Reading a minibinder against a DUF7344 domain, one substitution at a time

The target is a DUF7344 domain-containing protein from Halorussus, and the binder is a 71-residue minibinder.

Target sequence: MSDDDFPEDKGELRGVVENDSSIVDRSPSVTADLNTVFSLLSNEHCRYLLYYLVTKEGEVAEIDDAVKGVSKYKAAGEETDKQVNREKVRIELHHSLLPKLRDAEVIDYDQRHGTIRFTGDSALVEWVDHAQHEEVE

Starting binder sequence: SKSAEELLEELEELIKEMSPEGSKVFRIFFSFLKKSLKAAREKGDEEEMRKLRSAMEKVIEKAKKKAEKEQ

Predicted structure:
Amino acid sequence: MSDDDFPEDKGELRGVVENDSSIVDRSPSVTADLNTVFSLLSNEHCRYLLYYLVTKEGEVAEIDDAVKGVSKYKAAGEETDKQVNREKVRIELHHSLLPKLRDAEVIDYDQRHGTIRFTGDSALVEWVDHAQHEEVE
Amino acid sequence: SKSAEELLEELEELIKEMSPEGSKVFRIFFSFLKKSLKAAREKGDEEEMRKLRSAMEKVIEKAKKKAEKEQ
């Protein structure tokens, strides 16, 4: 039987402290479908949900916490005090926002556990960060 | 055809014809595309320039439809 040991010695490329070829500076490229980005960012509450989800940095988020996050962005935009109806936000997430994000394949949505994971690529994250900076900051 | 700068100028003019609410997404796209164009020019990235020009044309088409609806 020939030896099936692990790698004897692949020519190992020494780690590079600064390596342009391993970190390609093409992040600004439009890689997501432009129609998808436009559709997601055209809806105010959809933007708020994305702003919240991107803050989770790919970690699992609970739907209840997403409701609170969207409600907080809504409250910041309204003049009348603090009358954001969280149940109305929850209904909108379930009936409109989460289906829209799932169909765009930018989230994994686990209805049994009530959890969401943002799975959008780095190009979409750039769009969302930019939109948040323009709208909120 | 039109340069990327001419396309951005066209989009900016269309935005001026919209309501503040209706123009929000177009303002987001305008600023992103302008920033991205600047970066692509500095790098000489011709492929990104082509993608950006195509994106600008698509956004302008959507903006024209939106502006027509608002009269």
């Amino acid at each position: 039987m020939s030896d099936d040991d692990f790698p004897e010695d692949k020519g190992e490329l020494r780690g590079v402290v600064e390596n342009d070829s391993s970190i390609v500076d093409r992040s600004p490229s439009v890689t997501a479908d432009l129609n998808t980005v436009f559709s997601l960012l055209s809806n105010e509450h959809c933007r708020y949900l994305l702003y919240y989800l991107v803050t989770k940095e790919g970690e699992v988020a609970e739907i209840d916490d997403a409701v609170k996050g969207v409600s907080k962005y809504k409250a910041a935009g309204e003049e009348t005090d603090k009358q954001v109806n969280r149940e109305k936000v929850r209904i909108e997430l379930h009936h409109s926002l989460l289906p829209k994000l799932r169909d765009a394949e930018v989230i994994d949505y686990d209805q049994r556990h009530g959890t969401i994971r943002f799975t959008g690529d780095s190009a979409l994250v750039e769009w969302v960060d930019h939109a948040q900076h323009e709208e909120v900051e | 055809s039109k340069s990327a700068e001419e396309l951005l100028e066209e989009l900016e003019e269309l935005i001026k014809e919209m309501s503040p609410e209706g123009s929000k997404v177009f303002r987001i796209f305008f600023s992103f595309l302008k920033k991205s164009l600047k970066a692509a020019r500095e790098k000489g990235d011709e492929e990104e320039m082509r993608k950006l020009r195509s994106a600008m044309e698509k956004v302008i088409e959507k903006a024209k439809k939106k502006a027509e609806k608002e009269q």

Every structure and every effect on binding described here was computed, and none was measured.

The starting design is the first baseline. In its helix 2, Phe32 lies against the target's Glu126, Trp127 and His130, and its backbone hydrogen-bonds to His130. Leu52, in helix 3, has no lasting contact with the target. What happens with valine in place of Phe32 and glutamine in place of Leu52? The pair is predicted to weaken binding by a large margin, so the baseline stays. Val32 still meets Trp127 and His130 and now touches Pro28, but the contact with Glu126 and the backbone hydrogen bond are gone. Gln52 gains a contact with Val30, and the whole binder settles differently. A likely reason is that valine is smaller than phenylalanine and has no aromatic ring, though the two substitutions cannot be separated here.

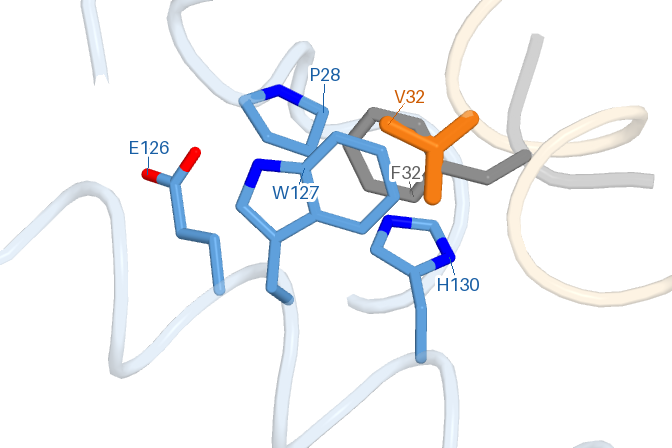
Valine in place of Phe32, with the old side chain in gray, the new one in orange and the target's Pro28, Glu126, Trp127 and His130 in blue. These views use one predicted model apiece and draw its polar contacts as dashes; some don't hold up in repeat predictions, and the text doesn't count them.

Next consider Glu48 in helix 3, which only grazes the target's Pro28, Ser29 and Val30. How does threonine in place of Glu48 compare? It ranks worse, and the baseline is kept. Thr48 does rest against Val30, but the pose moves: the binder's Phe29 and Lys58 both leave the target's Leu34, and Lys62 loses its hydrogen bond to Asn35. Those losses elsewhere probably outweigh one small new contact.

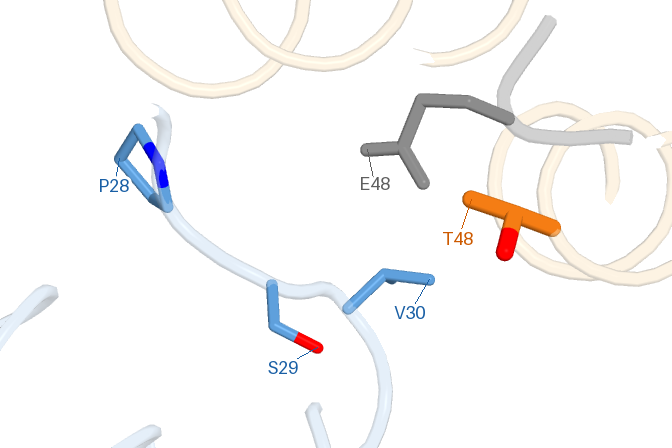
Threonine in place of Glu48, with the target's Pro28, Ser29 and Val30.

Two positions in the baseline share the target's Phe38: Phe26 in helix 2 and Lys62 in helix 3, which also hydrogen-bonds to Asn35. Suppose methionine stands in place of Phe26 and arginine in place of Lys62. Is the change noticed? It is: the variant underperforms the baseline in silico and is not carried forward. Both new side chains keep the listed contacts of the old ones, including the hydrogen bond to Asn35. The differences lie nearby, where the binder's Val25 loses Phe38, Phe29 loses Leu34, and Lys24 gains a salt bridge with Glu135 while sitting close to the like-charged Arg47. Losing hydrophobic contact may explain the result, but neither substitution can be singled out.

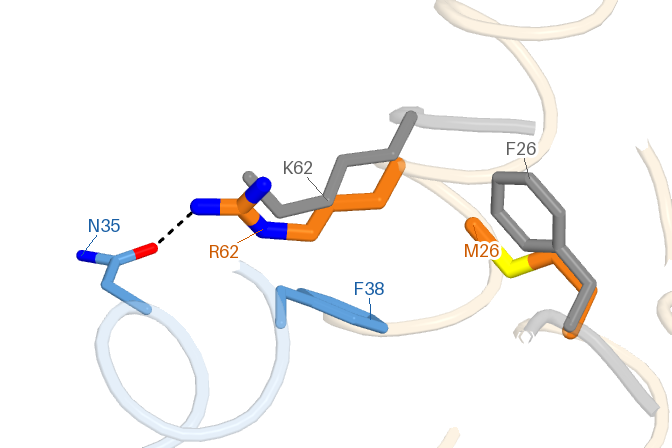
Methionine in place of Phe26 and arginine in place of Lys62, with the target's Asn35 and Phe38.

Val25, near the start of helix 2, fits against the target's Phe38, Leu41 and Ser42. What does proline in place of Val25 do? The predicted effect is negative, and the baseline does not change. Pro25 touches only Ser42. Lys24 picks up a salt bridge with Glu135 and Phe29 reaches Leu41, but Phe29 also lets go of Leu34. The simplest inference is that the lost hydrophobic contact with Phe38 and Leu41 matters more than the gains.

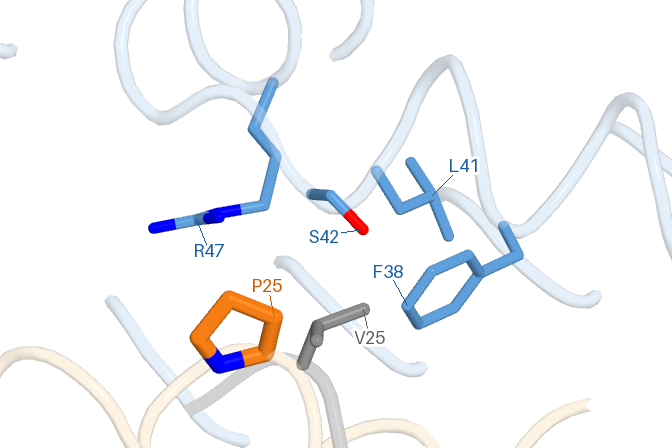
Proline in place of Val25, with the target's Phe38, Leu41, Ser42 and Arg47.

The same valine can be exchanged for something polar. Would asparagine in place of Val25 make good use of the nearby Ser42 and Arg47? It does form hydrogen bonds, to Arg47 and to the backbone of Ser42, yet it ranks far worse than the baseline and is dropped. The pose shifts, Phe26 loses Phe38, Phe29 loses Leu34, and the hydrogen bond from Ile28's backbone to His130 disappears. A polar side chain probably cannot replace the hydrophobic contact that valine makes here, even when it finds hydrogen-bonding partners.

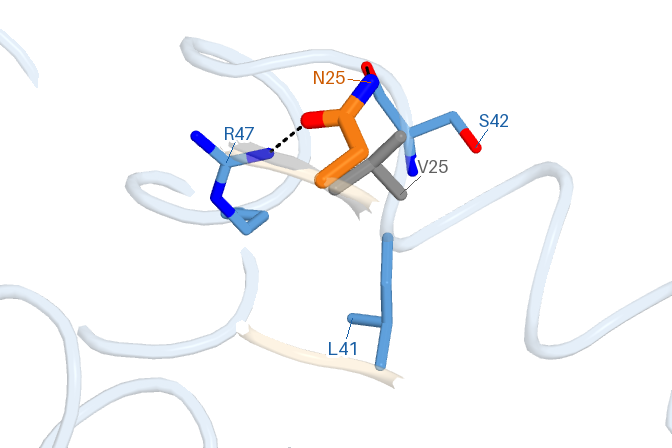
Asparagine in place of Val25, with the old binder laid onto the new pose and the target's Leu41, Ser42 and Arg47.

One residue earlier, Lys24 sits at the edge of the interface, only just reaching the target's Arg47 and Glu135. What is the effect of arginine in place of Lys24? It is predicted to be neutral, and the baseline remains as it was. Arg24 forms a salt bridge with Glu135 but also lies close to Arg47, which carries the same positive charge. Attraction to one and repulsion from the other may roughly cancel.

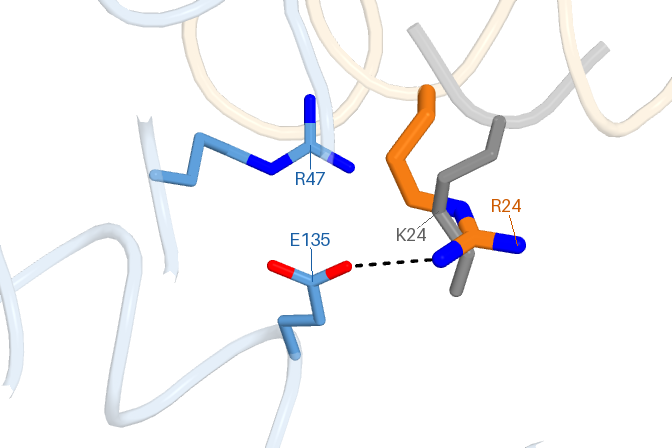
Arginine in place of Lys24, with the target's Arg47 and Glu135.

Back at Glu48, with its faint contacts to Pro28, Ser29 and Val30, a larger hydrophobic side chain is another option. How does isoleucine in place of Glu48 rank? About level with the baseline, which is therefore kept. Ile48 rests against Pro28 and Val30, while Phe32 gains Ser29 and Leu52 gains Val30. In exchange, Phe29 and Lys58 leave Leu34, and Ser31 loses its hydrogen bond to His130. The new hydrophobic contacts may be paying for those losses.

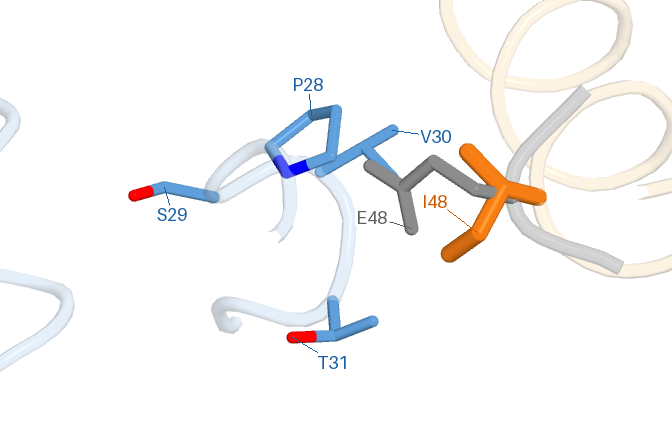
Isoleucine in place of Glu48, with the target's Pro28, Ser29, Val30 and Thr31.

Val25 still contacts Phe38, Leu41 and Ser42 in the baseline, and Arg47 is close by. Does a negative charge suit this spot, with glutamate in place of Val25? The variant is predicted to be deleterious and is set aside. Glu25 touches only Ser42, and no salt bridge with Arg47 appears. The pose shifts: Phe26 loses Phe38, and Phe29 gives up Leu34 and Val37 while gaining Leu41. Val59 now meets Phe38, and Leu52 meets Val30. A charged side chain is likely a poor stand-in for valine beside Phe38 and Leu41.

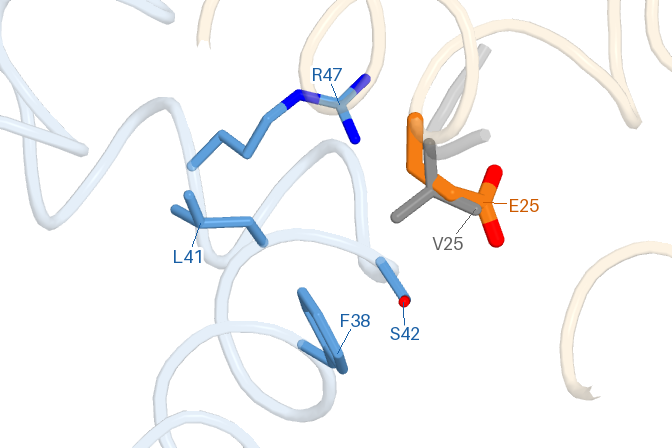
Glutamate in place of Val25, with the target's Phe38, Leu41, Ser42 and Arg47.

Ala55, in helix 3, is a small residue against the target's Leu34. What if leucine takes the place of Ala55 while arginine again takes the place of Lys24? The pair ranks worse than the baseline, so neither is retained. Leu55 touches both Leu34 and Trp127, but the pose shifts and Ser31 loses its hydrogen bond to His130. Arg24 sits near Arg47, this time without a salt bridge to Glu135. Perhaps leucine is too bulky for the space alanine fills, although the pairing leaves that unproven.

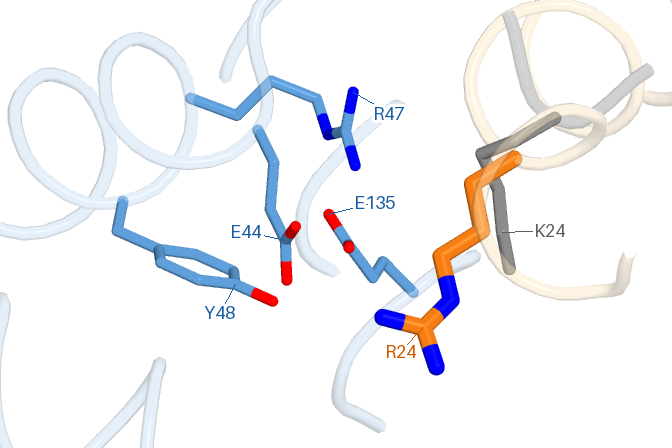
Arginine in place of Lys24, from the variant that also changes Ala55, with the target's Glu44, Arg47, Tyr48 and Glu135.

Ile28, in helix 2, rests against the target's Ala131, and its backbone hydrogen-bonds to His130. What follows from asparagine in place of Ile28? Binding is predicted to weaken greatly, and the baseline stands. The model cannot place this complex with confidence, so there are no new contacts to read. A polar side chain where a hydrophobic one sat is the likeliest cause.

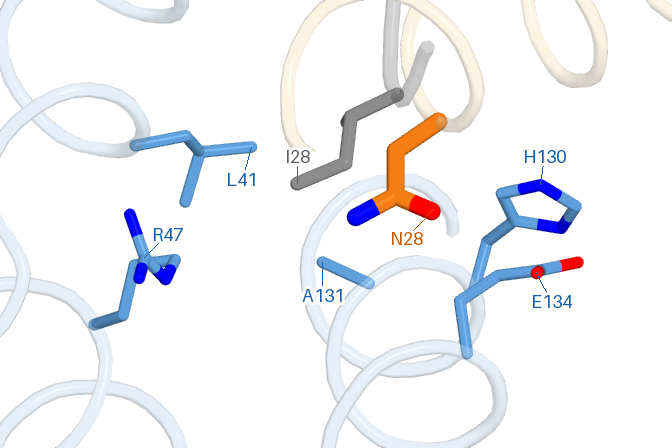
Asparagine in place of Ile28, with the target's Leu41, Arg47, His130, Ala131 and Glu134.

Ser36 lies farther along helix 2 and makes no lasting contact with the target. Does histidine in place of Ser36 find anything to hold? Here the predicted effect is positive, and His36 becomes part of a new baseline. It forms a hydrogen bond to the target's Glu126. The gain plausibly comes from a longer polar side chain reaching an acidic residue that serine does not.

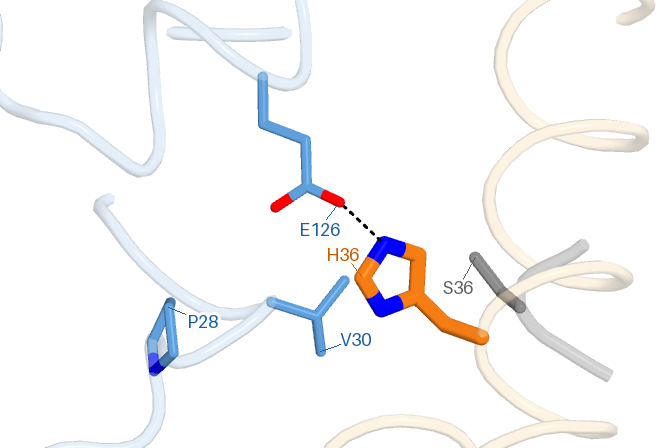
Histidine in place of Ser36, with the target's Pro28, Val30 and Glu126.

In this new baseline, Gly22, at the start of helix 2, and Lys51, in helix 3, both lack steady contact with the target. What changes with asparagine in place of Gly22 and leucine in place of Lys51? The pair outperforms the baseline in silico, and both substitutions are carried forward. Asn22 still has no steady contact, Leu51 merely grazes Ser29 and Thr31, and His36 now also rests against Val30. These contacts are too slight to explain the improvement firmly, or to divide it between the two.

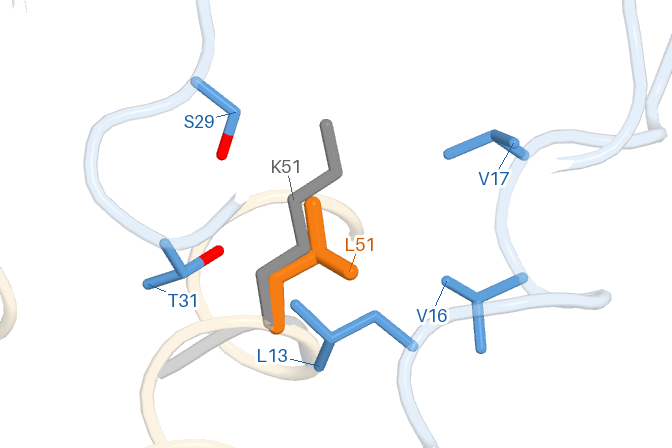
Leucine in place of Lys51, with the old binder laid onto the new pose and the target's Leu13, Val16, Val17, Ser29 and Thr31.

With His36, Asn22 and Leu51 in place, Phe32 touches Val30, Glu126, Trp127 and His130, and its backbone still hydrogen-bonds to His130. Lys58 lies against Leu34. How do proline in place of Phe32 and arginine in place of Lys58 fare together? They rank far worse, and the baseline is unchanged. Pro32 keeps Trp127 and His130 and adds Pro28, but loses the backbone hydrogen bond. Arg58 hydrogen-bonds to Asn35, while Lys62 loses its own bond to that residue. The pose shifts, and the bond from His36 to Glu126 is lost as well. Proline lacks the backbone hydrogen that a helix normally uses, so it may disturb helix 2, but the share due to Arg58 is unknown.

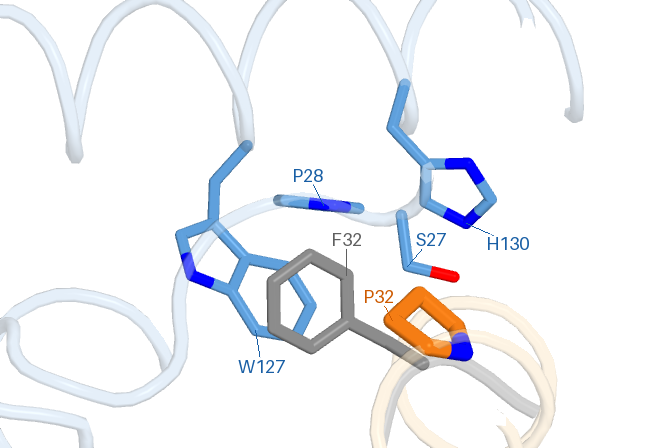
Proline in place of Phe32, with the old binder laid onto the new pose and the target's Ser27, Pro28, Trp127 and His130.

Phe29, also in helix 2, spans the target's Leu34, Val37, Phe38 and Trp127. Does this position need an aromatic ring, or will methionine in place of Phe29 serve? The two rank about the same, and the baseline keeps its phenylalanine. Met29 holds Phe38 and Trp127 but not Leu34 or Val37, and both Phe32 and His36 lose Val30. Methionine is still a sizeable hydrophobic residue, which may be enough here.

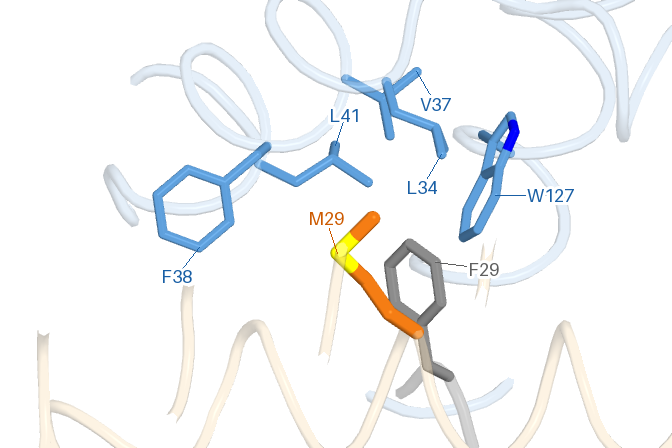
Methionine in place of Phe29, with the target's Leu34, Val37, Phe38, Leu41 and Trp127.

His36 hydrogen-bonds to Glu126 and rests against Val30, while Ala55 touches Thr31 and Leu34. Would a full positive charge do more, with lysine in place of His36 and glycine in place of Ala55? This variant is predicted to be strongly deleterious, and the baseline holds. Lys36 does form a salt bridge with Glu126, but it loses Val30. Gly55 hardly reaches Leu34, and Lys58 loses that residue too. Glycine has no side chain to fill alanine's place, which may contribute, yet the pairing hides how much each substitution costs.

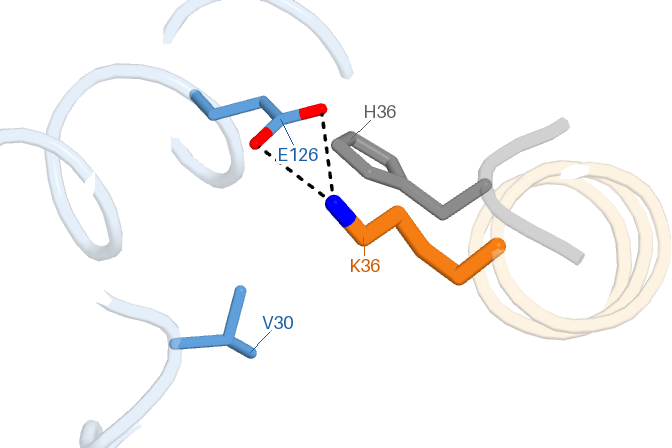
Lysine in place of His36, with the target's Val30 and Glu126.

Finally, Ile28 still has its contact with Ala131 and its backbone hydrogen bond to His130, and Ala55 still sits by Thr31 and Leu34. What do leucine in place of Ile28 and arginine in place of Ala55 bring? A large predicted loss, so neither is adopted. Leu28 touches Ala131 and Glu134, but the backbone bond to His130 is gone. Arg55 hydrogen-bonds to the backbone of Val30, Thr31 and Ala32, yet no longer meets Leu34, and His36 leaves Val30. A large charged side chain probably suits alanine's place poorly, though the change at Ile28 may matter as much.

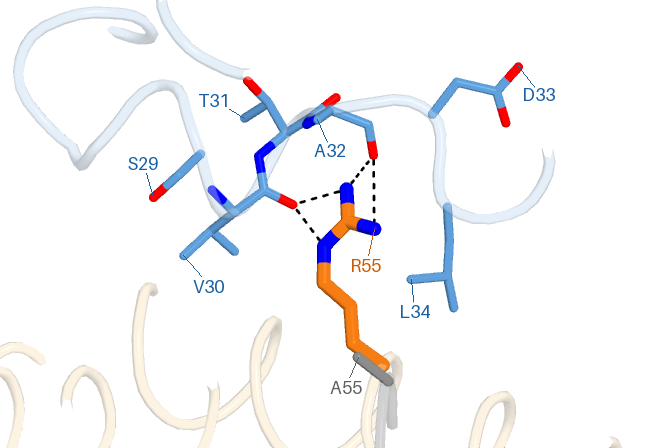
Arginine in place of Ala55, with the target's Ser29, Val30, Thr31, Ala32, Asp33 and Leu34.

The best design overall is therefore the start with histidine at 36, asparagine at 22 and leucine at 51. It is predicted to bind better than the starting design.

Final binder sequence: SKSAEELLEELEELIKEMSPENSKVFRIFFSFLKKHLKAAREKGDEEEMRLLRSAMEKVIEKAKKKAEKEQ

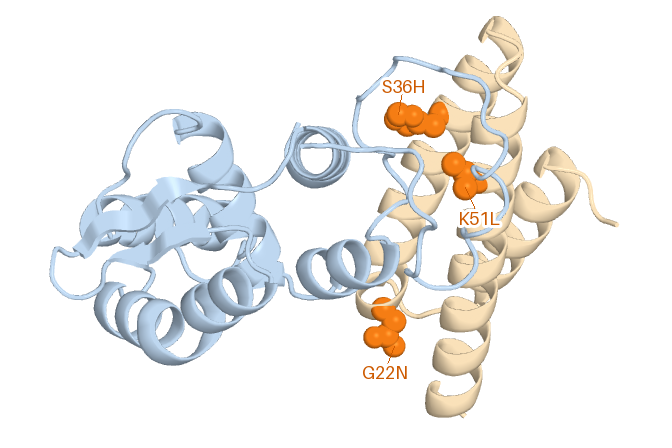
The whole final complex, with the target in pale blue, the binder in pale orange and the side chains that differ from the start as orange spheres.

What does this target want from a binder? The predictions favor a hydrophobic face on helix 2. Position 25 gives the clearest lesson: valine suits the target's Phe38 and Leu41, and proline, asparagine and glutamate each rank worse on their own. Position 28 favors isoleucine over asparagine, while leucine was tried only alongside another change. Position 29 wants a large hydrophobic side chain, and phenylalanine and methionine serve about equally. Phenylalanine at 32, beside Trp127 and His130, looks important, but both of its replacements came with a second substitution.

Around that face, a side chain at 36 that can hydrogen-bond to Glu126 is favored, and histidine is the one supported. At 55, small alanine is the safest choice: glycine, leucine and arginine all appear in variants that rank worse, though never alone. Lys62 offers a hydrogen bond to Asn35 worth keeping. Position 24 accepts lysine or arginine, and position 48 tolerates isoleucine better than threonine.

The main thing to avoid is trading hydrophobic contact at 25 or 28 for polarity. New hydrogen bonds or salt bridges do not guarantee a better predicted binder when the contacts around them are lost.